Mutating a minibinder against an Aeromonas DUF1768 protein

The target was a DUF1768 domain-containing protein from Aeromonas: MATITNENFVLFWKSDSIYSNWHTRNCSFIWRGIRFFNSEAALMYAKAEFFGDRAVMEKVLKNQNPFVVKGLGRDVTPFVDAQWSAARYQLMVEILIEKFSQNKHLLEELLATGTRTLVEASPVDKIWGVGLAPENPLAQDPSKWRGQNLLGKALMEVRIALLKKV

The starting minibinder: DVEELIKLMEKYYKLMKKKRRRKRDGDDDSSDSSSELDKEIKKTYKKIYSLASKIFKDPNNDAIFDELEDYFKKFMFELQ

Here is the predicted structure of the unmutated complex.
Amino acid sequence: MATITNENFVLFWKSDSIYSNWHTRNCSFIWRGIRFFNSEAALMYAKAEFFGDRAVMEKVLKNQNPFVVKGLGRDVTPFVDAQWSAARYQLMVEILIEKFSQNKHLLEELLATGTRTLVEASPVDKIWGVGLAPENPLAQDPSKWRGQNLLGKALMEVRIALLKKV
Amino acid sequence: DVEELIKLMEKYYKLMKKKRRRKRDGDDDSSDSSSELDKEIKKTYKKIYSLASKIFKDPNNDAIFDELEDYFKKFMFELQ
Repeated sequence: MATITNENFVLFWKSDSIYSNWHTRNCSFIWRGIRFFNSEAALMYAKAEFFGDRAVMEKVLKNQNPFVVKGLGRDVTPFVDAQWSAARYQLMVEILIEKFSQNKHLLEELLATGTRTLVEASPVDKIWGVGLAPENPLAQDPSKWRGQNLLGKALMEVRIALLKKV
Repeated sequence: DVEELIKLMEKYYKLMKKKRRRKRDGDDDSSDSSSELDKEIKKTYKKIYSLASKIFKDPNNDAIFDELEDYFKKFMFELQ
């Protein structure tokens, strides 16, 4: 089970969810003059650019498959965790603004979530997700999360920003 | 190539389960058997990445991504 929607939450994990960085279908967008086909590719390109790794930048543009680019992002050199940790959230917000503002069907769905809390219910990702699977009832209790939910936070920030432009 | 990628990801999962069991059971990290397990894990990781990069260079193969997603998610879980 990938996505759960109720009155208070949208919990997503699989790429069939438009909120997933691995969603590729009908979601291409231009960010900083470059066309991306998913937000994972855009973020991994941004990571490589942030650290000046031109080889990884070029490899991402040649193959934007989310699994492949995730691996390419692990190859970025040099890498300083403190610097990336300080920059990645704002970069994700910038990327997601373009993804959702440039794709009307995605924007309509995002705005339709209203005031629901958007949660990346990933049992493994404690930075972008909550460290809990969607079927775990603790994923619906923010006081029990094992991760920061930075992707959910970024999506909710983007939702507010794009609602103001409507 | 898709069938081979699935087999490699299943192998990686089994290797990581074996590593976790050894850690829970208190096996010493200095054992030759533990070192060989770590080498096989790294080798399997590299094979998975190499094959996935080859498969998804061809955009005609993007349609099979949905079939592989559960394997990719399981693989990503084991990378943690």

All structures here were modeled, and every effect on binding is a prediction rather than a measurement.

1. With the binder mutations Phe72 to Gln, Phe75 to Met and Phe77 to His, the complex was predicted to be much looser than with the starting design. The mutant could not be placed reliably on the target. In the binder's third helix, Phe72 had rested against the target's Trp22 and Phe67, Phe75 against its Phe67, and Phe77 against its Pro123 and Val124. Replacing these greasy rings together probably stripped away too much hydrophobic packing.

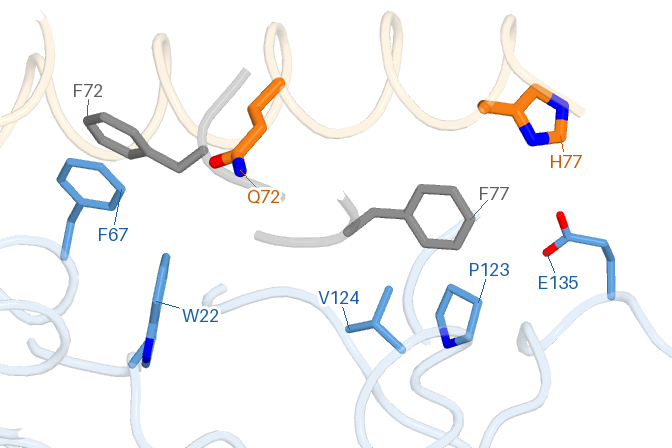
Phe72 to Gln and Phe77 to His, overlaid on the earlier pose near target Trp22, Phe67, Pro123 and Val124, with old side chains gray, new ones orange and target residues blue. The close-ups each come from a single predicted structure, whose polar contacts are dashed; some don't hold up in repeat predictions, and the text doesn't count them.

2. After Asp66 to Tyr and Asp70 to Glu, predicted binding was far better than that of the starting design. The aspartates had formed salt bridges with the target's Arg25 and Lys14. Tyr66 instead lay against the target's Ser15 and hydrogen-bonded to its Thr24, while Glu70 reached its Trp13. The longer side chains may have fitted these loops more closely, outweighing the lost charge pairs. This mutant became the best design so far.

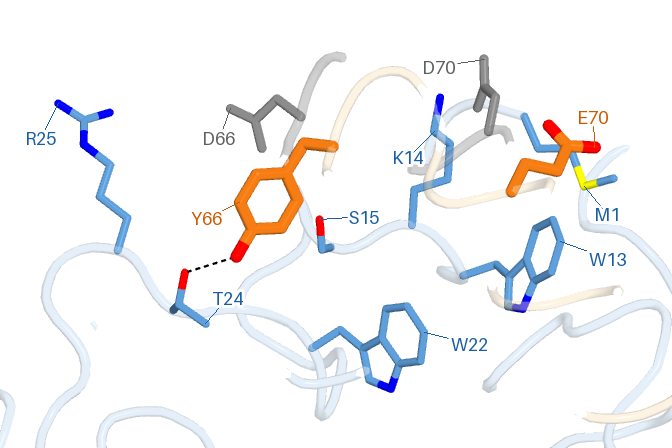
Asp66 to Tyr and Asp70 to Glu beside target Trp13, Lys14, Ser15, Thr24 and Arg25.

3. Upon mutating Phe56 to Ile and Glu70 back to Asp, the complex was expected to form far less readily than with the best design so far. No dependable binding position emerged. Phe56, in the second helix, had touched the target's Asn65, and Glu70 its Trp13. Isoleucine branches close to the backbone and aspartate is shorter than glutamate, so either might have fitted poorly.

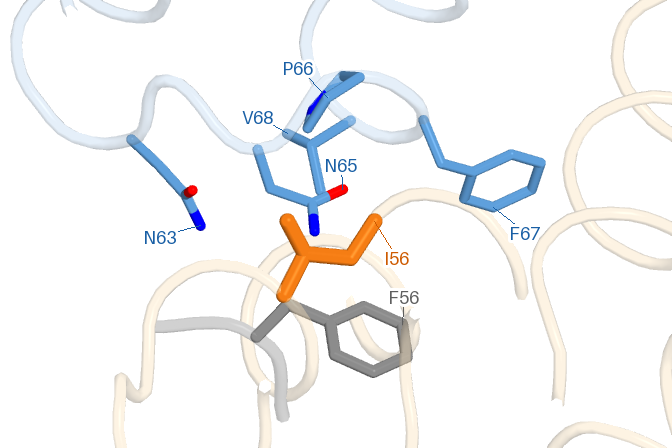
Phe56 to Ile, overlaid on the earlier pose near target Asn63, Asn65 and Phe67.

4. Given Phe72 to Glu, Lys74 to Ala and Gln80 to Glu, the mutant was expected to fall far short of the best design so far. Its placement was uncertain. Lys74 had leaned on the target's Trp13, and Gln80 had only grazed its Arg74. Glu72 seemed the likeliest problem, since it put a charge where a ring had met the target's Trp22 and Phe67.

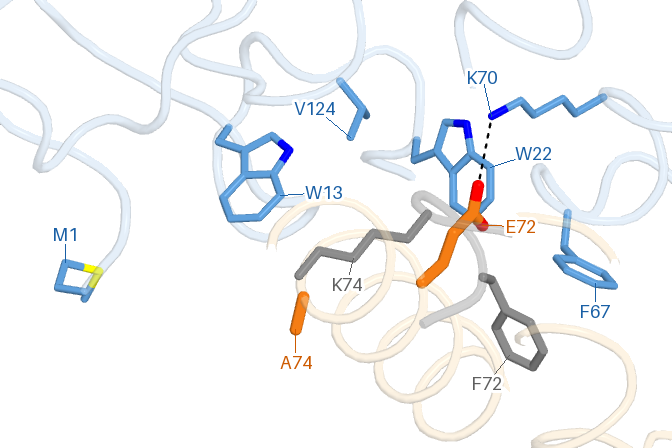
Phe72 to Glu and Lys74 to Ala with target Trp13, Trp22 and Phe67.

5. The next mutant combined Tyr45 to Phe, Tyr66 to Asp, Lys73 to Phe and Met76 to Phe. The predicted outcome was a steep decline from the best design so far, with no convincing bound arrangement. The mutations removed groups that had hydrogen-bonded to the target: Tyr45 to the Gly71 backbone, Tyr66 to Thr24, and Lys73 to the Trp13 backbone. A rigid ring also replaced the flexible Met76 against the target's Phe67 and Lys70. Any of these could have mattered.

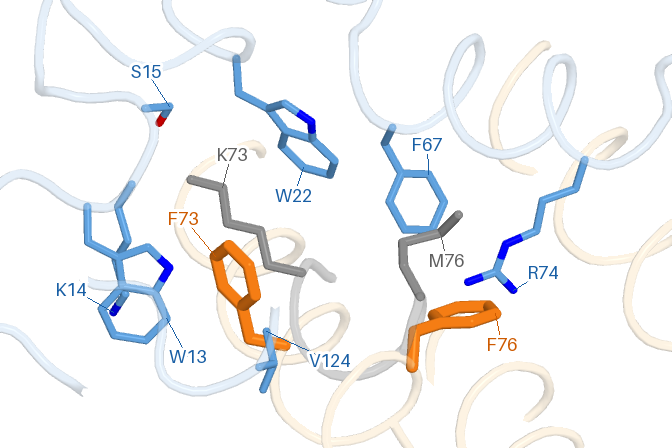
Lys73 to Phe and Met76 to Phe with target Trp13, Trp22, Phe67 and Arg74.

6. Against the best design so far, the mutant with Phe56 to Leu, Lys57 to Ser and Leu79 to Asp won on predicted affinity. Leu56 kept the contact with the target's Asn65 and added its Phe67. Ser57 hydrogen-bonded to the target's Asn63, which lysine had merely rested against. Near the binder's tail, Asp79 turned a packing contact with the target's Arg74 into a salt bridge. Each plausibly suited its partner better, and all three were carried forward.

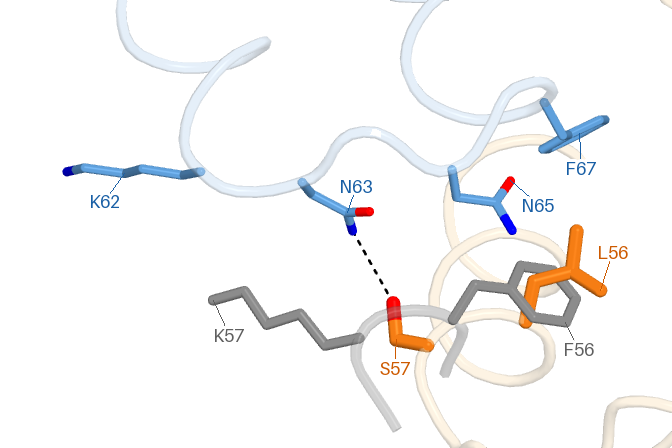
Phe56 to Leu and Lys57 to Ser beside target Asn63, Asn65 and Phe67.

7. The complex bearing Glu69 to Ala and Phe75 to Met was predicted to be much looser than with the best design so far. The binder had no well-defined position. Glu69 had touched the target's Lys14 and hydrogen-bonded to both the backbone and side chain of its Ser15, bonds that a methyl group cannot make. Phe75 had lain against the target's Phe67. Losing either the polar anchor or the ring could explain the result.

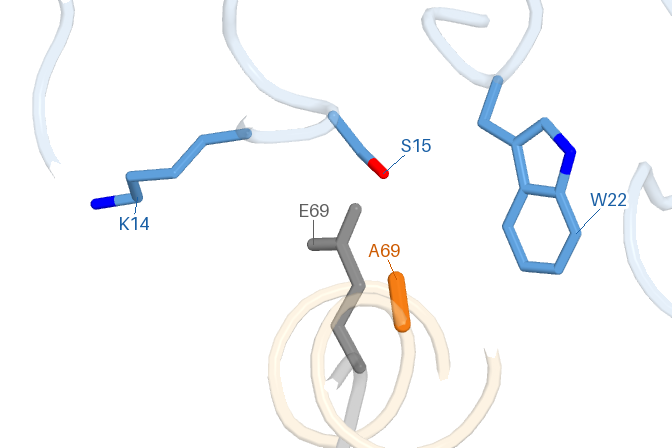
Glu69 to Ala with target Lys14, Ser15 and Trp22.

8. After Leu56 to Ile, Ser57 to Pro, Phe65 to Tyr and Phe72 to Asn, modeled binding was far worse than that of the best design so far. The binder shifted. Ile56 made no lasting contact, and Pro57 gave up the hydrogen bond to the target's Asn63 to sit against its Gln64 and Asn65. Tyr65 left the target's Trp22 for its Asn65 and Pro66, with a backbone hydrogen bond to its Ser15. Asn72 still touched the target's Trp22 and Phe67, but offered much less nonpolar surface. Proline may also have strained the second helix.

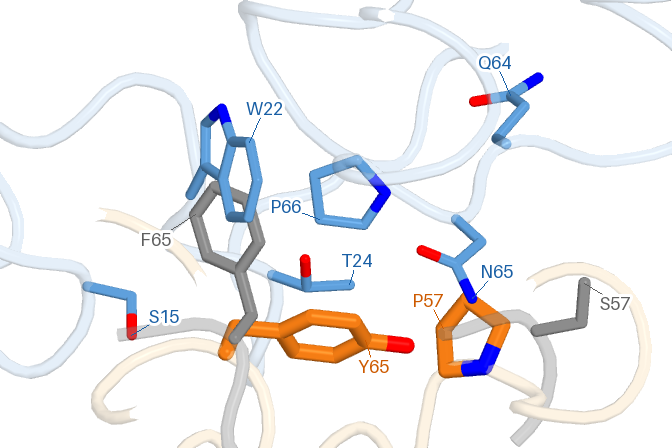
Phe65 to Tyr and Ser57 to Pro near target Ser15, Trp22, Gln64, Asn65 and Pro66, with the old binder overlaid on the new pose.

9. Upon mutating Ala52 to Gly and Phe77 to Asn, the complex was expected to form about as readily as with the best design so far, which stayed in place. Gly52 only brushed the target's Phe67, where alanine had packed. Phe77 had spanned the target's Trp22, Lys70, Val124 and Asp125, while Asn77 kept just Val124. Despite its broad reach, that ring appeared dispensable.

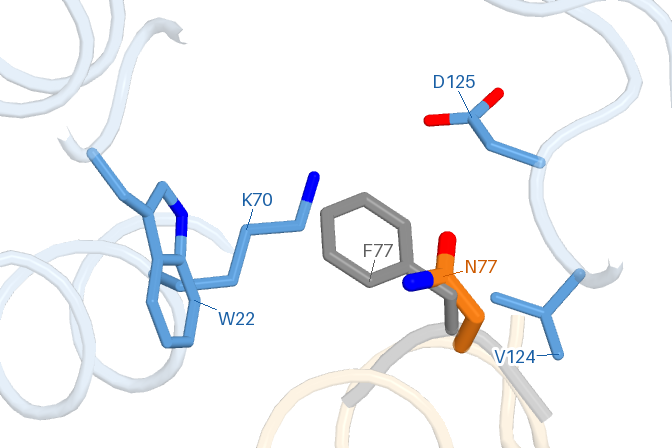
Phe77 to Asn with target Trp22, Lys70, Val124 and Asp125.

10. Given Tyr49 to Lys, Leu56 to Phe, Phe72 to Met and Phe77 to Lys, the mutant was expected to bind far more weakly than the best design so far. Tyr49 had covered the target's Phe67, Val68 and Gly71 and hydrogen-bonded to the Val68 backbone. Lys49 kept only Gly71, adding a salt bridge to the target's Asp75. Phe56 and Met72 retained their predecessors' partners, and Lys77 touched the target's Val124 and made a backbone hydrogen bond with its Arg74. The new polar contacts apparently could not replace the lost aromatic packing.

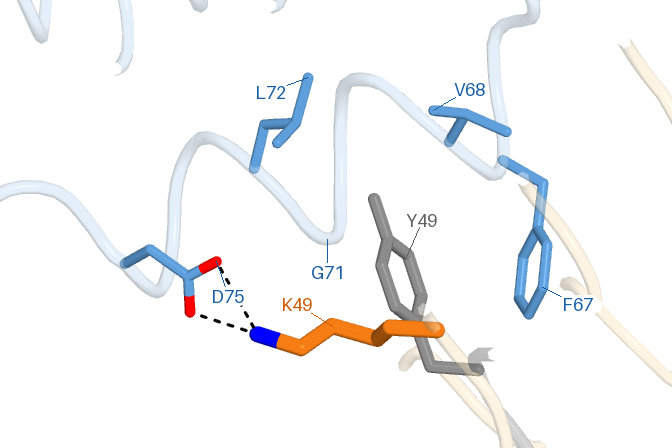
Tyr49 to Lys with target Phe67, Val68, Gly71 and Asp75.

11. The binder next received Tyr66 to Glu and Lys73 to Gln. The predicted outcome was essentially no change from the best design so far, and neither was kept. Tyr66, by then only skimming the target's Ser15, gave way to a salt bridge with its Arg25. Gln73 lost the hydrogen bond to the target's Trp13 backbone but still lay against Trp13 and Trp22. Either both mutations were tolerated or their effects offset each other.

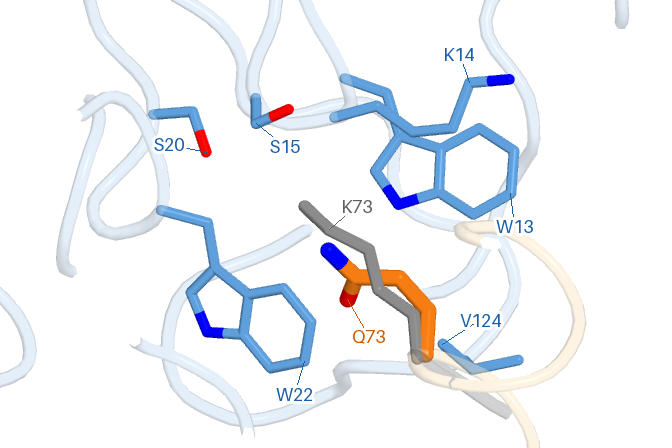
Lys73 to Gln with target Trp13, Ser15, Ser20 and Trp22.

12. Against the best design so far, the mutant with Asp62 to Glu, Glu69 to Asp, Tyr71 to Leu and Glu78 to Met came out ahead on predicted affinity. Glu62 reached a salt bridge with the target's Arg25, where aspartate had made no stable contact. The shorter Asp69 kept the hydrogen bonds to the target's Ser15 and gained a salt bridge with its Lys14. Position 71 stayed clear of the target, and Met78 barely reached its Val124, so better-placed negative charges seemed the likeliest explanation. All four mutations were carried forward.

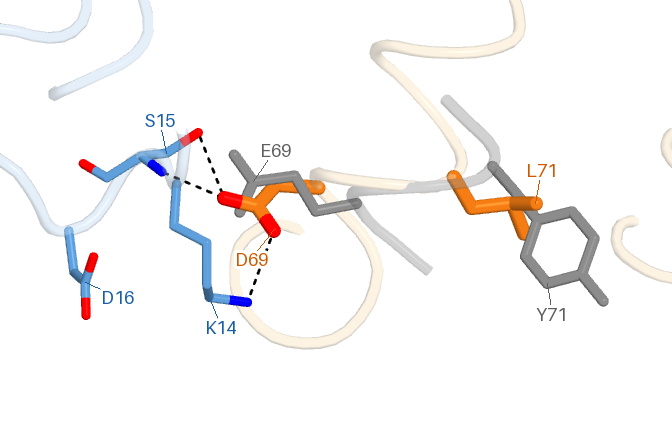
Glu69 to Asp and Tyr71 to Leu, shown with target Lys14, Ser15 and Asp16.

13. The complex bearing Lys23 to Glu and Lys73 to Gln was predicted to be about as tight as with the best design so far, which was retained. Position 23, in the first helix, had no lasting target contact either way. Gln73 gave up hydrogen bonds to the target's Trp13, Ser15 and Ser20, but packed against its Trp13, Lys14 and Trp22. The binder's Glu70 took over the salt bridge to the target's Lys14 from Asp69. The lysine's hydrogen bonds seemed optional.

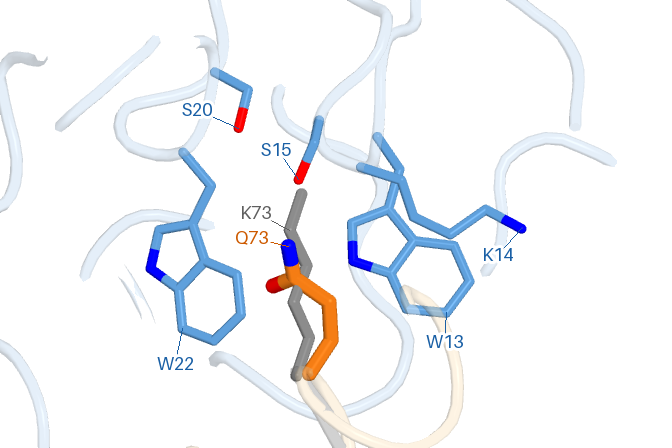
Lys73 to Gln beside target Trp13, Lys14, Ser15, Ser20 and Trp22.

14. After Ala52 to Gly, Phe72 to Lys and Lys73 to Gln, predicted binding was far worse than that of the best design so far. No trustworthy pose was found. Gly52 and Gln73 had each been tolerated in earlier mutants, which pointed to Lys72. A charged, flexible chain was probably a poor substitute for a ring against the target's Trp22 and Phe67.

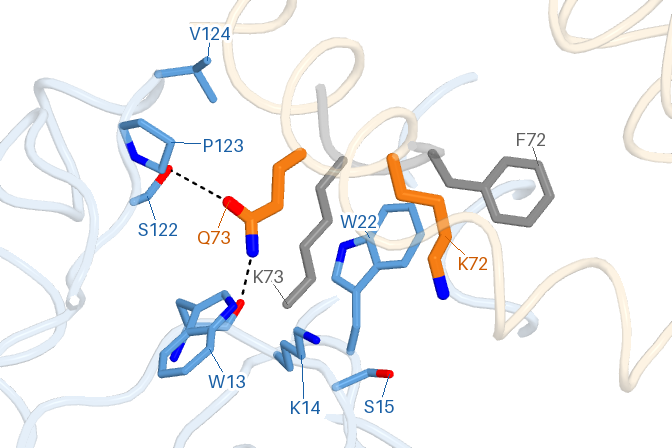
Phe72 to Lys and Lys73 to Gln with target Trp13, Trp22 and Val124.

15. Upon mutating Met16 to Gln, Phe72 to Lys and Lys73 to Gln, the complex was expected to form much less readily than with the best design so far. The binder's position was again unresolved. Met16, in the first helix, had made no regular target contact, though it might have supported the fold. Losing Phe72's packing on the target's aromatic rings remained the simplest explanation.

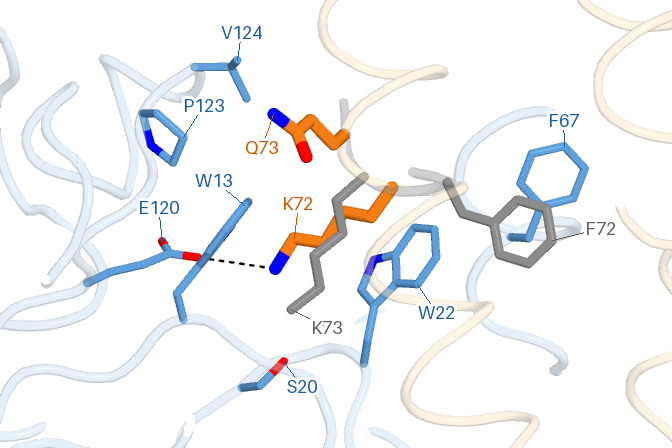
Phe72 to Lys and Lys73 to Gln near target Trp13, Trp22 and Phe67.

16. Given Tyr66 to His, Phe72 to Lys, Lys73 to Gln and Phe77 to Asn, the mutant was expected to trail the best design so far by a wide margin. It found no credible seat on the target. Tyr66 had lain across the target's Ser15, Asp16 and Arg25 and hydrogen-bonded to its Thr24, a reach histidine might not match. Gln73 and Asn77 had been tolerated before, leaving Lys72 the main suspect.

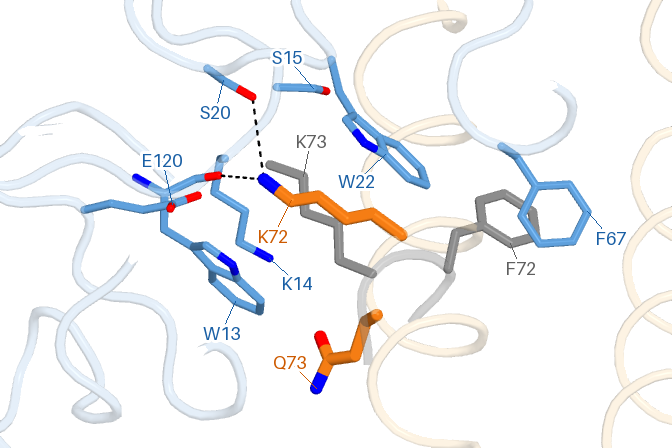
Phe72 to Lys and Lys73 to Gln with target Ser15, Ser20, Trp22 and Phe67.

17. This mutant paired Tyr45 to Glu with Tyr66 to Gln. The predicted outcome was a sharp decline from the best design so far. Tyr45 had packed against the target's Arg74, which Glu45 hardly touched despite its opposite charge. Gln66 replaced the tyrosine's broad contacts with a hydrogen bond to the target's Ser15. The binder's Tyr49 and Ser57 also lost their hydrogen bonds to the target's Val68 and Asn63. Since Glu66 had been tolerated in an earlier background, position 45 may have contributed much of the loss.

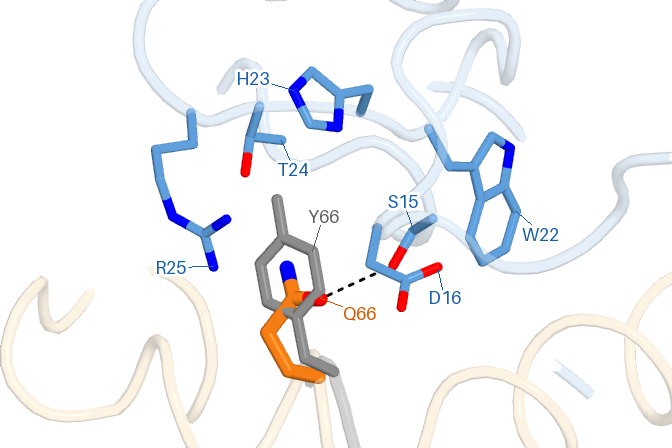
Tyr66 to Gln with target Ser15, Asp16, Thr24 and Arg25.

The best design overall was mutant 12, which included the mutations of mutants 2 and 6 and was predicted to bind far better than the starting design. Its sequence: DVEELIKLMEKYYKLMKKKRRRKRDGDDDSSDSSSELDKEIKKTYKKIYSLASKILSDPNNEAIFYELDELFKKFMFMDQ

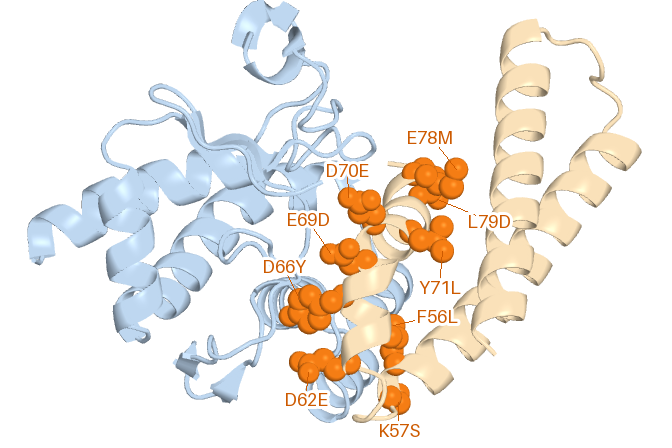
The final complex, with the target pale blue, the binder pale orange and side chains that differ from the start as orange spheres.

Taken together, the predictions favored hydrophobic cover for the target's Trp22 and Phe67, supplied by the binder's Tyr49, Leu56, Phe65, Phe72, Phe75 and Met76. Phe72 had the strongest case: every mutant lacking it was predicted to bind far worse, although it was never mutated alone.

Around that core, the predictions favored acidic side chains of the right length, with Glu62 facing the target's Arg25 and Asp69 holding its Lys14 and Ser15. They also favored a small hydrogen-bonding Ser57 at the target's Asn63, Glu70 at its Trp13, Tyr45 at its Arg74, and Tyr66 along its Thr24 loop. Asp79 arrived with an improvement, but its salt bridge was absent from the final model. There was room for Gly52, Glu66, Gln73 and Asn77 in the combinations that tied.

Judging by the combinations tried, the models argued against charged or polar residues at binder position 72, and more tentatively against Lys49, Ile56, Pro57, Ala69, Met75 and the loss of Tyr45.